# Tuning an antibody against TerB, round by round

The target is the tellurite resistance protein TerB from Enhygromyxa salina, or possibly one domain of it.

Target sequence: MAERDRILASLRVWVATAWADGTIADPERAALRRLIGYAQISEAEKAEAQTWLDSPINLEVGDLHELSLVRRQFIYRVAAALTRVDDNVDSAERALLDKLRAALDVDPGEAAEPDPE

The binder is an antibody Fv with a heavy chain (HC) and a light chain (LC).

Starting design: VH: EVQLQESGPSLVKPSQTLSLTCSVTGDSVDKYAWSWIRKFPGNKLEYMGYIDEDGDAVYHPSLKSRISITRDTSKNQYYLQLNSVTTEDTATYYCASYSGSVWGAGTTVTVSS VL: DIVLTQSPATLSVTPGDSVSLSCRASQSISNKLHWYQQKSHESPRLLIKYATKLESGIPSRFSGSGSGTDFTLSINSVETEDFGMYFCQQTRNNLFTFGGGTKLEIK

The site on TerB centers on a stretch of loop and helix from E60 to R72, with R6 and D105 also involved. Numbering runs sequentially along each chain, and residues without an HC or LC prefix are the target's. All structures and binding effects here are computed estimates, untested by experiment.

## HC E53V and HC S99R

Round one changes E to V at HC position 53 and S to R at HC position 99. HC E53 hydrogen-bonds to S68 and rests against L67 and R71, while HC S99 touches H65 and hydrogen-bonds to E66. Does this pair tend to improve or spoil binding?

It is predicted to spoil it badly, and no reliable pose emerges. Lost hydrogen bonds or arginine's bulk could be responsible. The starting design stays.

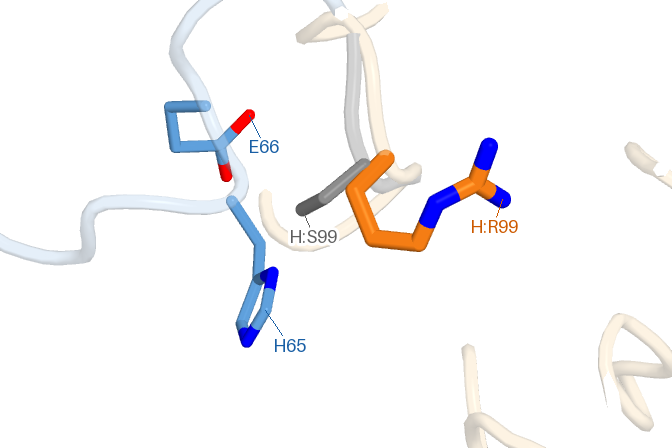
HC S99R is laid onto the earlier pose, with the old side chain gray, the new one orange, and target residues H65 and E66 blue. Throughout, dashed lines are the polar contacts of just the one model drawn; the text goes by what most predictions agree on, which may be fewer bonds.

## HC D54G

Next is D to G at HC position 54, in CDR-H2, where the aspartate forms a salt bridge with R71. Keep, cut, or indifferent?

Cut: predicted binding is far worse, with no dependable placement. Glycine removes the charge and loosens the backbone, so R71 probably needs its acidic partner.

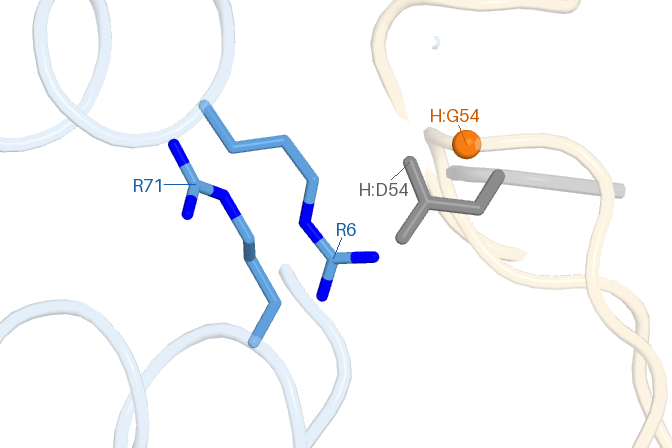
HC D54G is shown with R6 and R71.

## HC Y98H and LC L95A

This round combines Y to H at HC position 98 with L to A at LC position 95. HC Y98, in CDR-H3, lies against E66, L67 and S68 and hydrogen-bonds to E66 and the L69 backbone. LC L95 has no lasting target contact. Would this variant be preferred?

No, the starting design is predicted to bind better. Histidine keeps only the backbone bond to E66, and the pose moves, bringing HC D27 near the like-charged D63. The smaller ring may fit poorly, though either mutation could contribute.

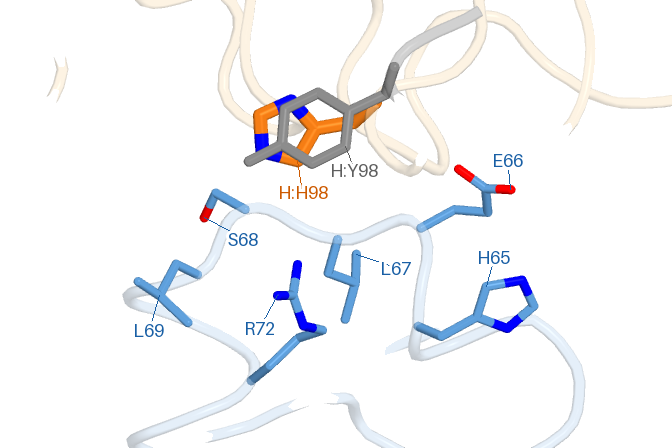
HC Y98H is shown with the target stretch H65 to L69 and R72.

## HC S101N

HC S101, in CDR-H3, hydrogen-bonds to E66. Is S to N at HC position 101 an improvement?

No, it is a large predicted step backward, leaving no convincing pose. Asparagine can donate hydrogen bonds too, but its longer side chain may put the donor in the wrong place.

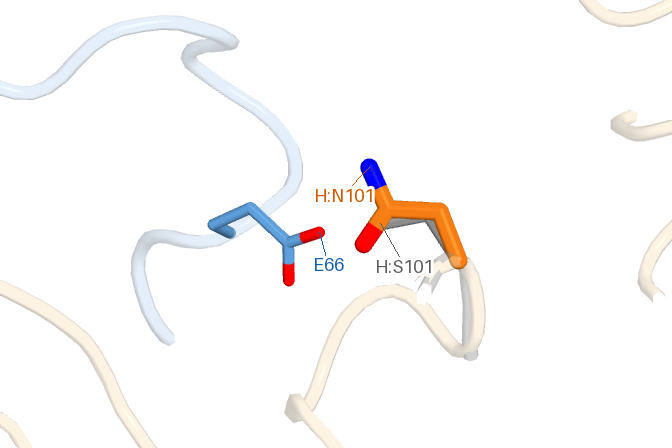
HC S101N is laid onto the earlier pose beside E66.

## HC S101R and LC N94G

Here S to R at HC position 101 joins N to G at LC position 94. The serine bonds to E66, while LC N94 bonds to the A112 backbone and touches P114. Does the pair enhance binding?

No, it sharply reduces predicted binding, and the placement is uncertain. Arginine complements E66 in charge but may not fit, and the LC mutation could also be costly.

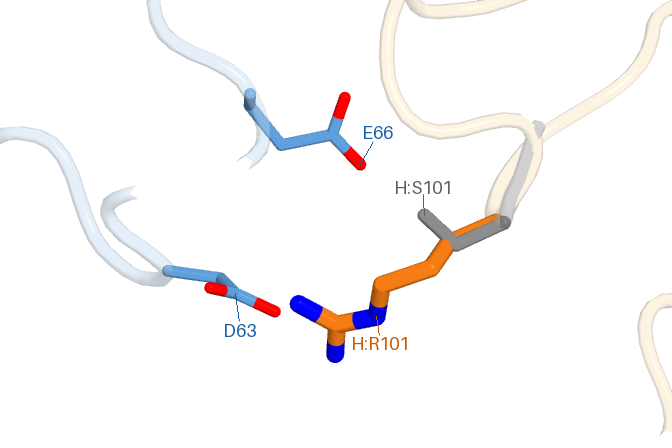
HC S101R is laid onto the earlier pose near D63 and E66.

## HC Y98W

HC Y98 sits along E66 to S68 and bonds to the L69 backbone. Does Y to W at HC position 98 tend to help or hurt?

It is predicted to hurt greatly, with no trustworthy pose. Tryptophan remains aromatic, but its double ring is probably too large here.

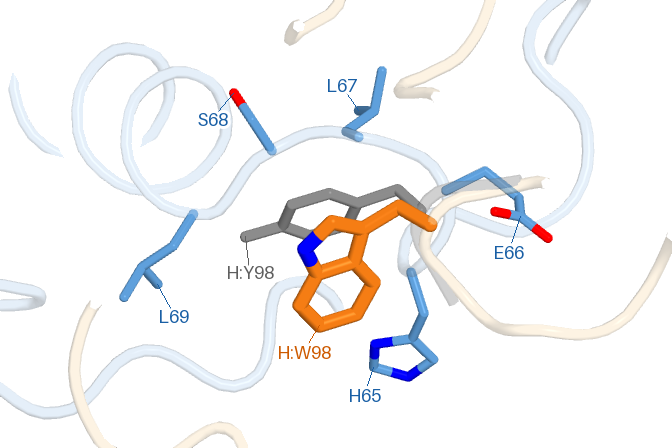
HC Y98W is laid onto the earlier pose along H65 to L69.

## HC E53K and HC S99T

Now come E to K at HC position 53 and S to T at HC position 99. The glutamate contacts L67, S68 and R71, and the serine contacts H65 and E66. What's the call?

Cut: modeled binding drops steeply, and the complex is poorly defined. Lysine could repel R71, and threonine's extra methyl could crowd CDR-H3. This round cannot separate the two.

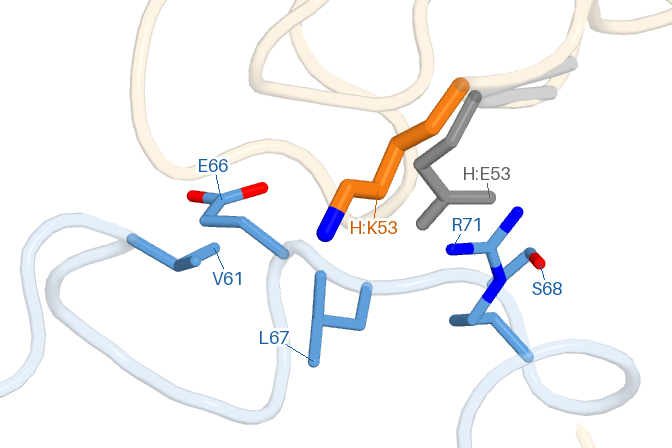
HC E53K is laid onto the earlier pose near V61, E66, L67, S68 and R71.

## HC S101G

S to G at HC position 101 removes the side chain that bonds to E66. Would this be preferred over the best design so far?

No, the reference is predicted to bind far better, and the variant finds no clear pose. With both larger and smaller replacements faring badly, serine's short hydroxyl seems to be what E66 needs.

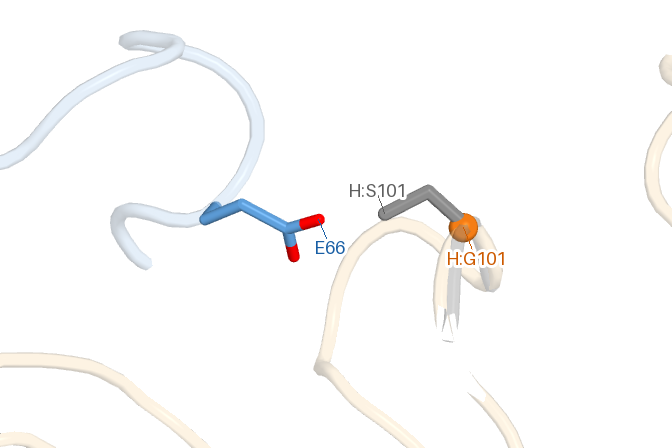
HC S101G is laid onto the earlier pose beside E66.

## HC Y32L

HC Y32, in CDR-H1, touches V61, E66 and L67 and hydrogen-bonds to the V61 backbone. Is Y to L at HC position 32 an improvement?

No, the prediction is a step backward, without a settled pose. Leucine is hydrophobic, but its shape may not cover this patch well.

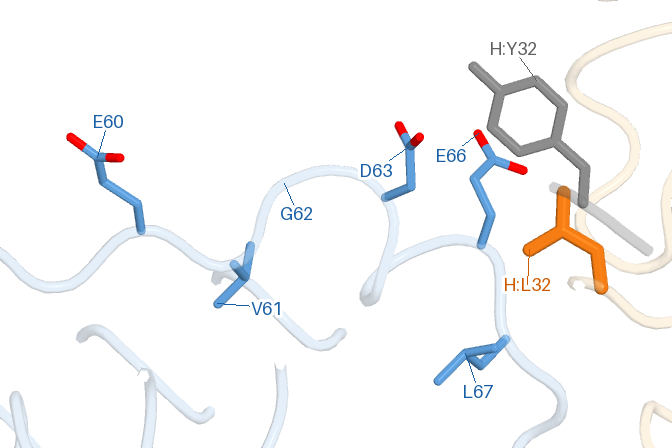
HC Y32L is shown with E60 to D63, E66 and L67.

## LC L95A

L to A at LC position 95 now appears alone, at a CDR-L3 residue with no persistent target contact. Does it enhance binding?

No, predicted binding falls and the pose becomes unreliable. Contacts don't explain this, though the leucine may support the antibody's own structure. The earlier loss therefore cannot be pinned on HC Y98H alone.

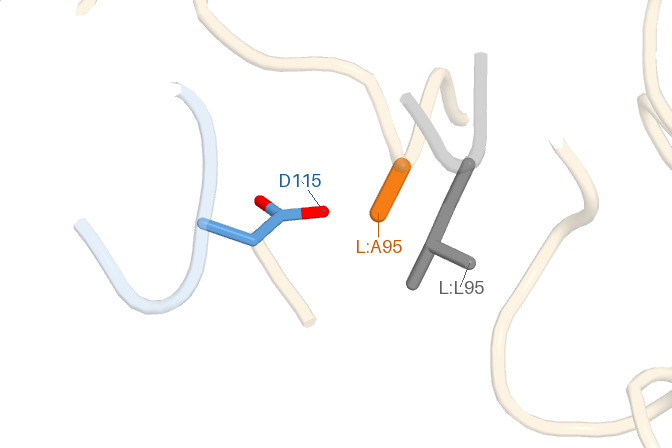
LC L95A is shown with D115.

## HC Y98F and HC S99R

This round pairs Y to F at HC position 98 with S to R at HC position 99. Together the original residues cover H65 through L69. Does the change tend to improve or spoil binding?

It is expected to spoil it severely, and no credible pose appears. Both variants carrying HC R99 fare badly, which casts suspicion on its bulk without isolating it.

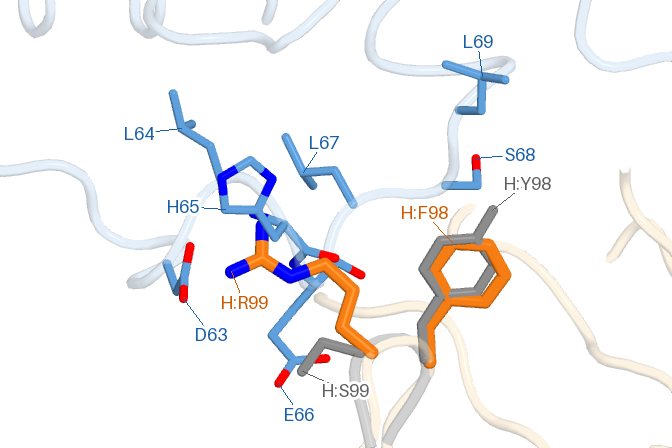
HC Y98F and HC S99R are laid onto the earlier pose along D63 to L69.

## HC S99G and LC Y50I

Next are S to G at HC position 99 and Y to I at LC position 50. Both original residues touch H65. The serine also hydrogen-bonds to E66, and the CDR-L2 tyrosine to H65. Keep, cut, or indifferent?

Keep: predicted binding improves, making this the best design so far. HC G99 retains the backbone bond to E66, while LC I50 only grazes D105. The pose shifts, so HC S101 gains a backbone bond to E66, HC A33 loses one, and LC E55 approaches the like-charged D63. Less bulk near H65 may let CDR-H3 settle around E66, but neither mutation earns the credit alone.

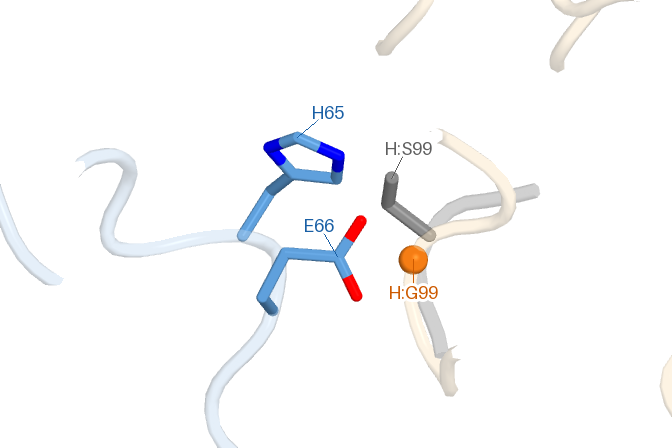
HC S99G is shown with H65 and E66.

## HC V58I

On that new background comes V to I at HC position 58, a CDR-H2 residue with no regular target contact. Would this variant be preferred?

No, predicted binding is about the same, so it is dropped. Isoleucine makes no steady contact either, which probably explains the tie, although HC Y32 regains contact with E66.

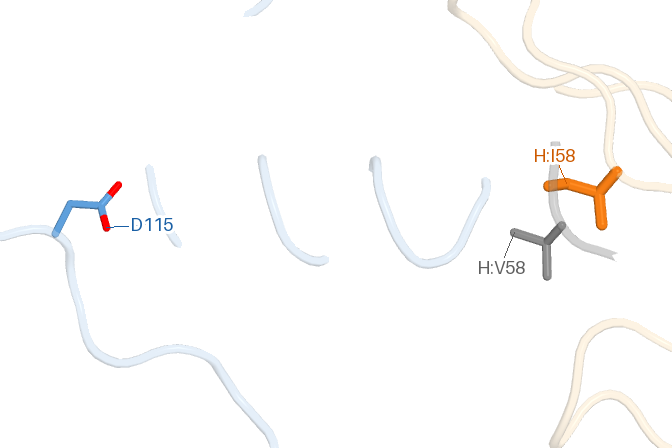
HC V58I is shown with D115.

## HC S97A and LC N93D

This round makes S to A at HC position 97 and N to D at LC position 93. HC S97 hydrogen-bonds to E66, while LC N93 has no stable target contact. Is this an improvement?

No, it is predicted to be on par, and neither mutation is kept. Alanine merely brushes E66 and the aspartate makes no lasting contact. HC A33 recovers its backbone bond to E66, perhaps offsetting the lost hydroxyl.

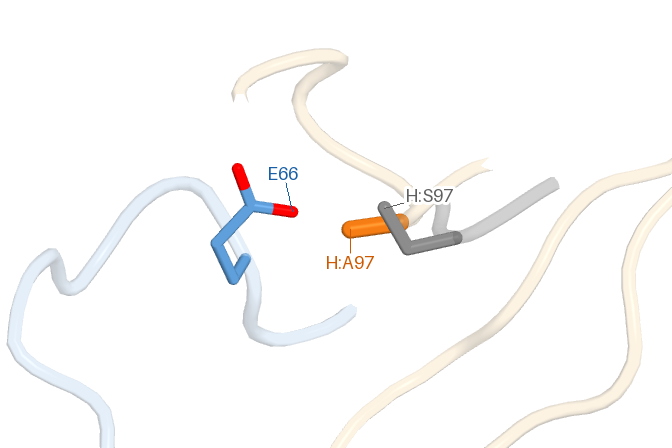
HC S97A is shown with E66.

## HC Y32I

In the best design so far, HC Y32 rests only on V61. Does Y to I at HC position 32 enhance binding?

Yes, it enhances predicted binding and is carried forward. Isoleucine contacts both V61 and E66, HC A33 regains its backbone bond to E66, and HC E53 meets L67 again. Branching close to the backbone may suit this spot better than leucine's shape, though leucine was tried on a different background.

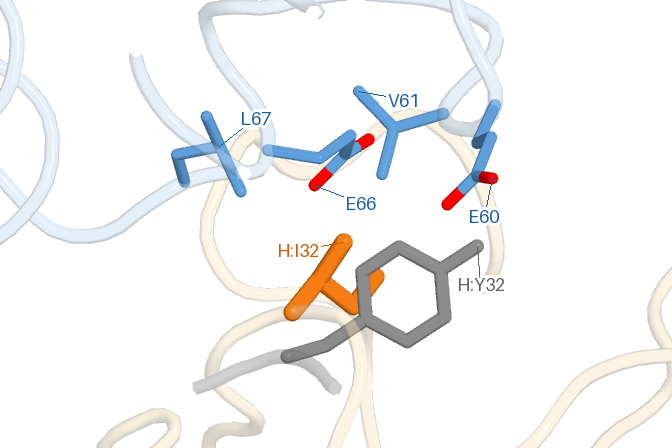
HC Y32I is shown with E60, V61, E66 and L67.

## HC I32P

HC I32 now sits against V61 and E66. Does I to P at HC position 32 tend to help or hurt?

It is predicted to hurt badly, so isoleucine stays. Proline holds no steady contact, the antibody shifts toward V70, and HC A33, HC S97 and HC Y98 lose hydrogen bonds to E66. The rigid ring probably distorts the backbone leading into HC A33.

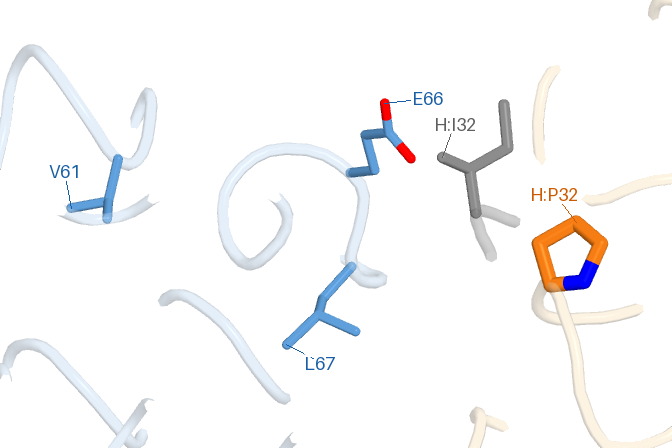
HC I32P is shown with V61, E66 and L67.

## HC Y98F and HC V102I

Here Y to F at HC position 98 joins V to I at HC position 102. The tyrosine contacts E66 through L69, while the valine only skims E66. What's the call?

Indifferent: predicted binding is flat, and neither is adopted. Phenylalanine loses the bond to L69 but keeps the other contacts, and isoleucine still skims E66. The ring seems to matter more than its hydroxyl.

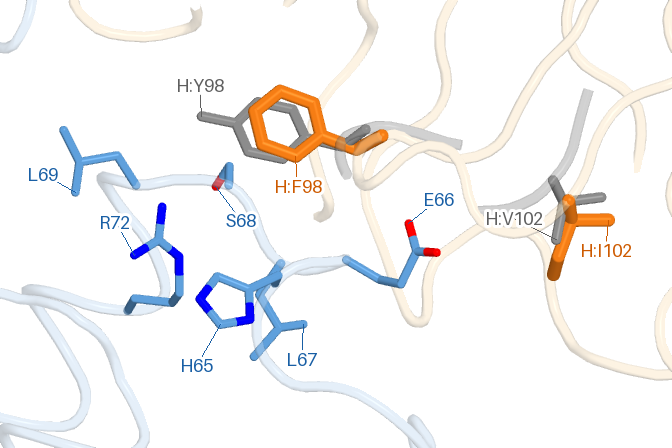
HC Y98F and HC V102I are shown with H65 to L69 and R72.

## What TerB wants from a binder

The best design overall carries HC Y32I, HC S99G and LC Y50I. It is predicted to bind far better than the start, with a confidently modeled interface.

Final design: VH: EVQLQESGPSLVKPSQTLSLTCSVTGDSVDKIAWSWIRKFPGNKLEYMGYIDEDGDAVYHPSLKSRISITRDTSKNQYYLQLNSVTTEDTATYYCASYGGSVWGAGTTVTVSS VL: DIVLTQSPATLSVTPGDSVSLSCRASQSISNKLHWYQQKSHESPRLLIKIATKLESGIPSRFSGSGSGTDFTLSINSVETEDFGMYFCQQTRNNLFTFGGGTKLEIK

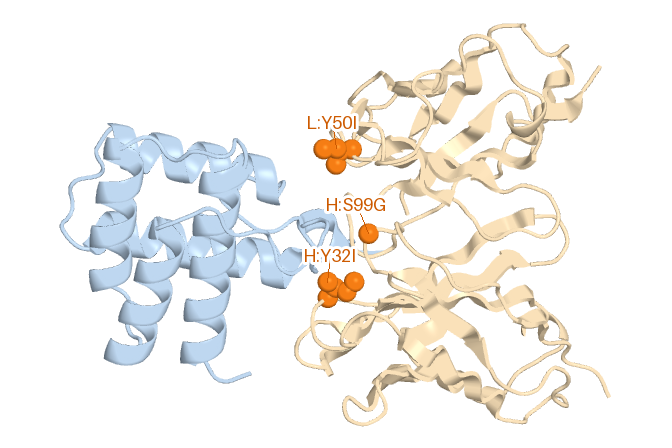
The final complex shows the target in pale blue, the binder in pale orange, and side chains that differ from the start as orange spheres.

Above all, the predictions favor surrounding E66 with hydrogen bonds, from the backbone at HC positions 33, 98, 99 and 101 and from small hydroxyls. Serine at HC position 101 appears important, while the one at HC position 97 looks more dispensable.

They also favor isoleucine at HC position 32 against V61, a six-membered aromatic ring at HC position 98 along E66 to S68, and glycine at HC position 99 paired with isoleucine at LC position 50. Acidic HC E53 and HC D54 suit the patch around S68, R71 and R6. Salt bridges from HC K31 to E60, LC K32 to D105 and LC K49 to D63 complete the modeled interface, though none was probed.

The predictions argue against proline at HC position 32, tryptophan at HC position 98, replacing HC D54 or HC S101, and trimming LC L95. Larger side chains at HC position 99 and non-acidic ones at HC position 53 also look risky, although they were only tried in combinations.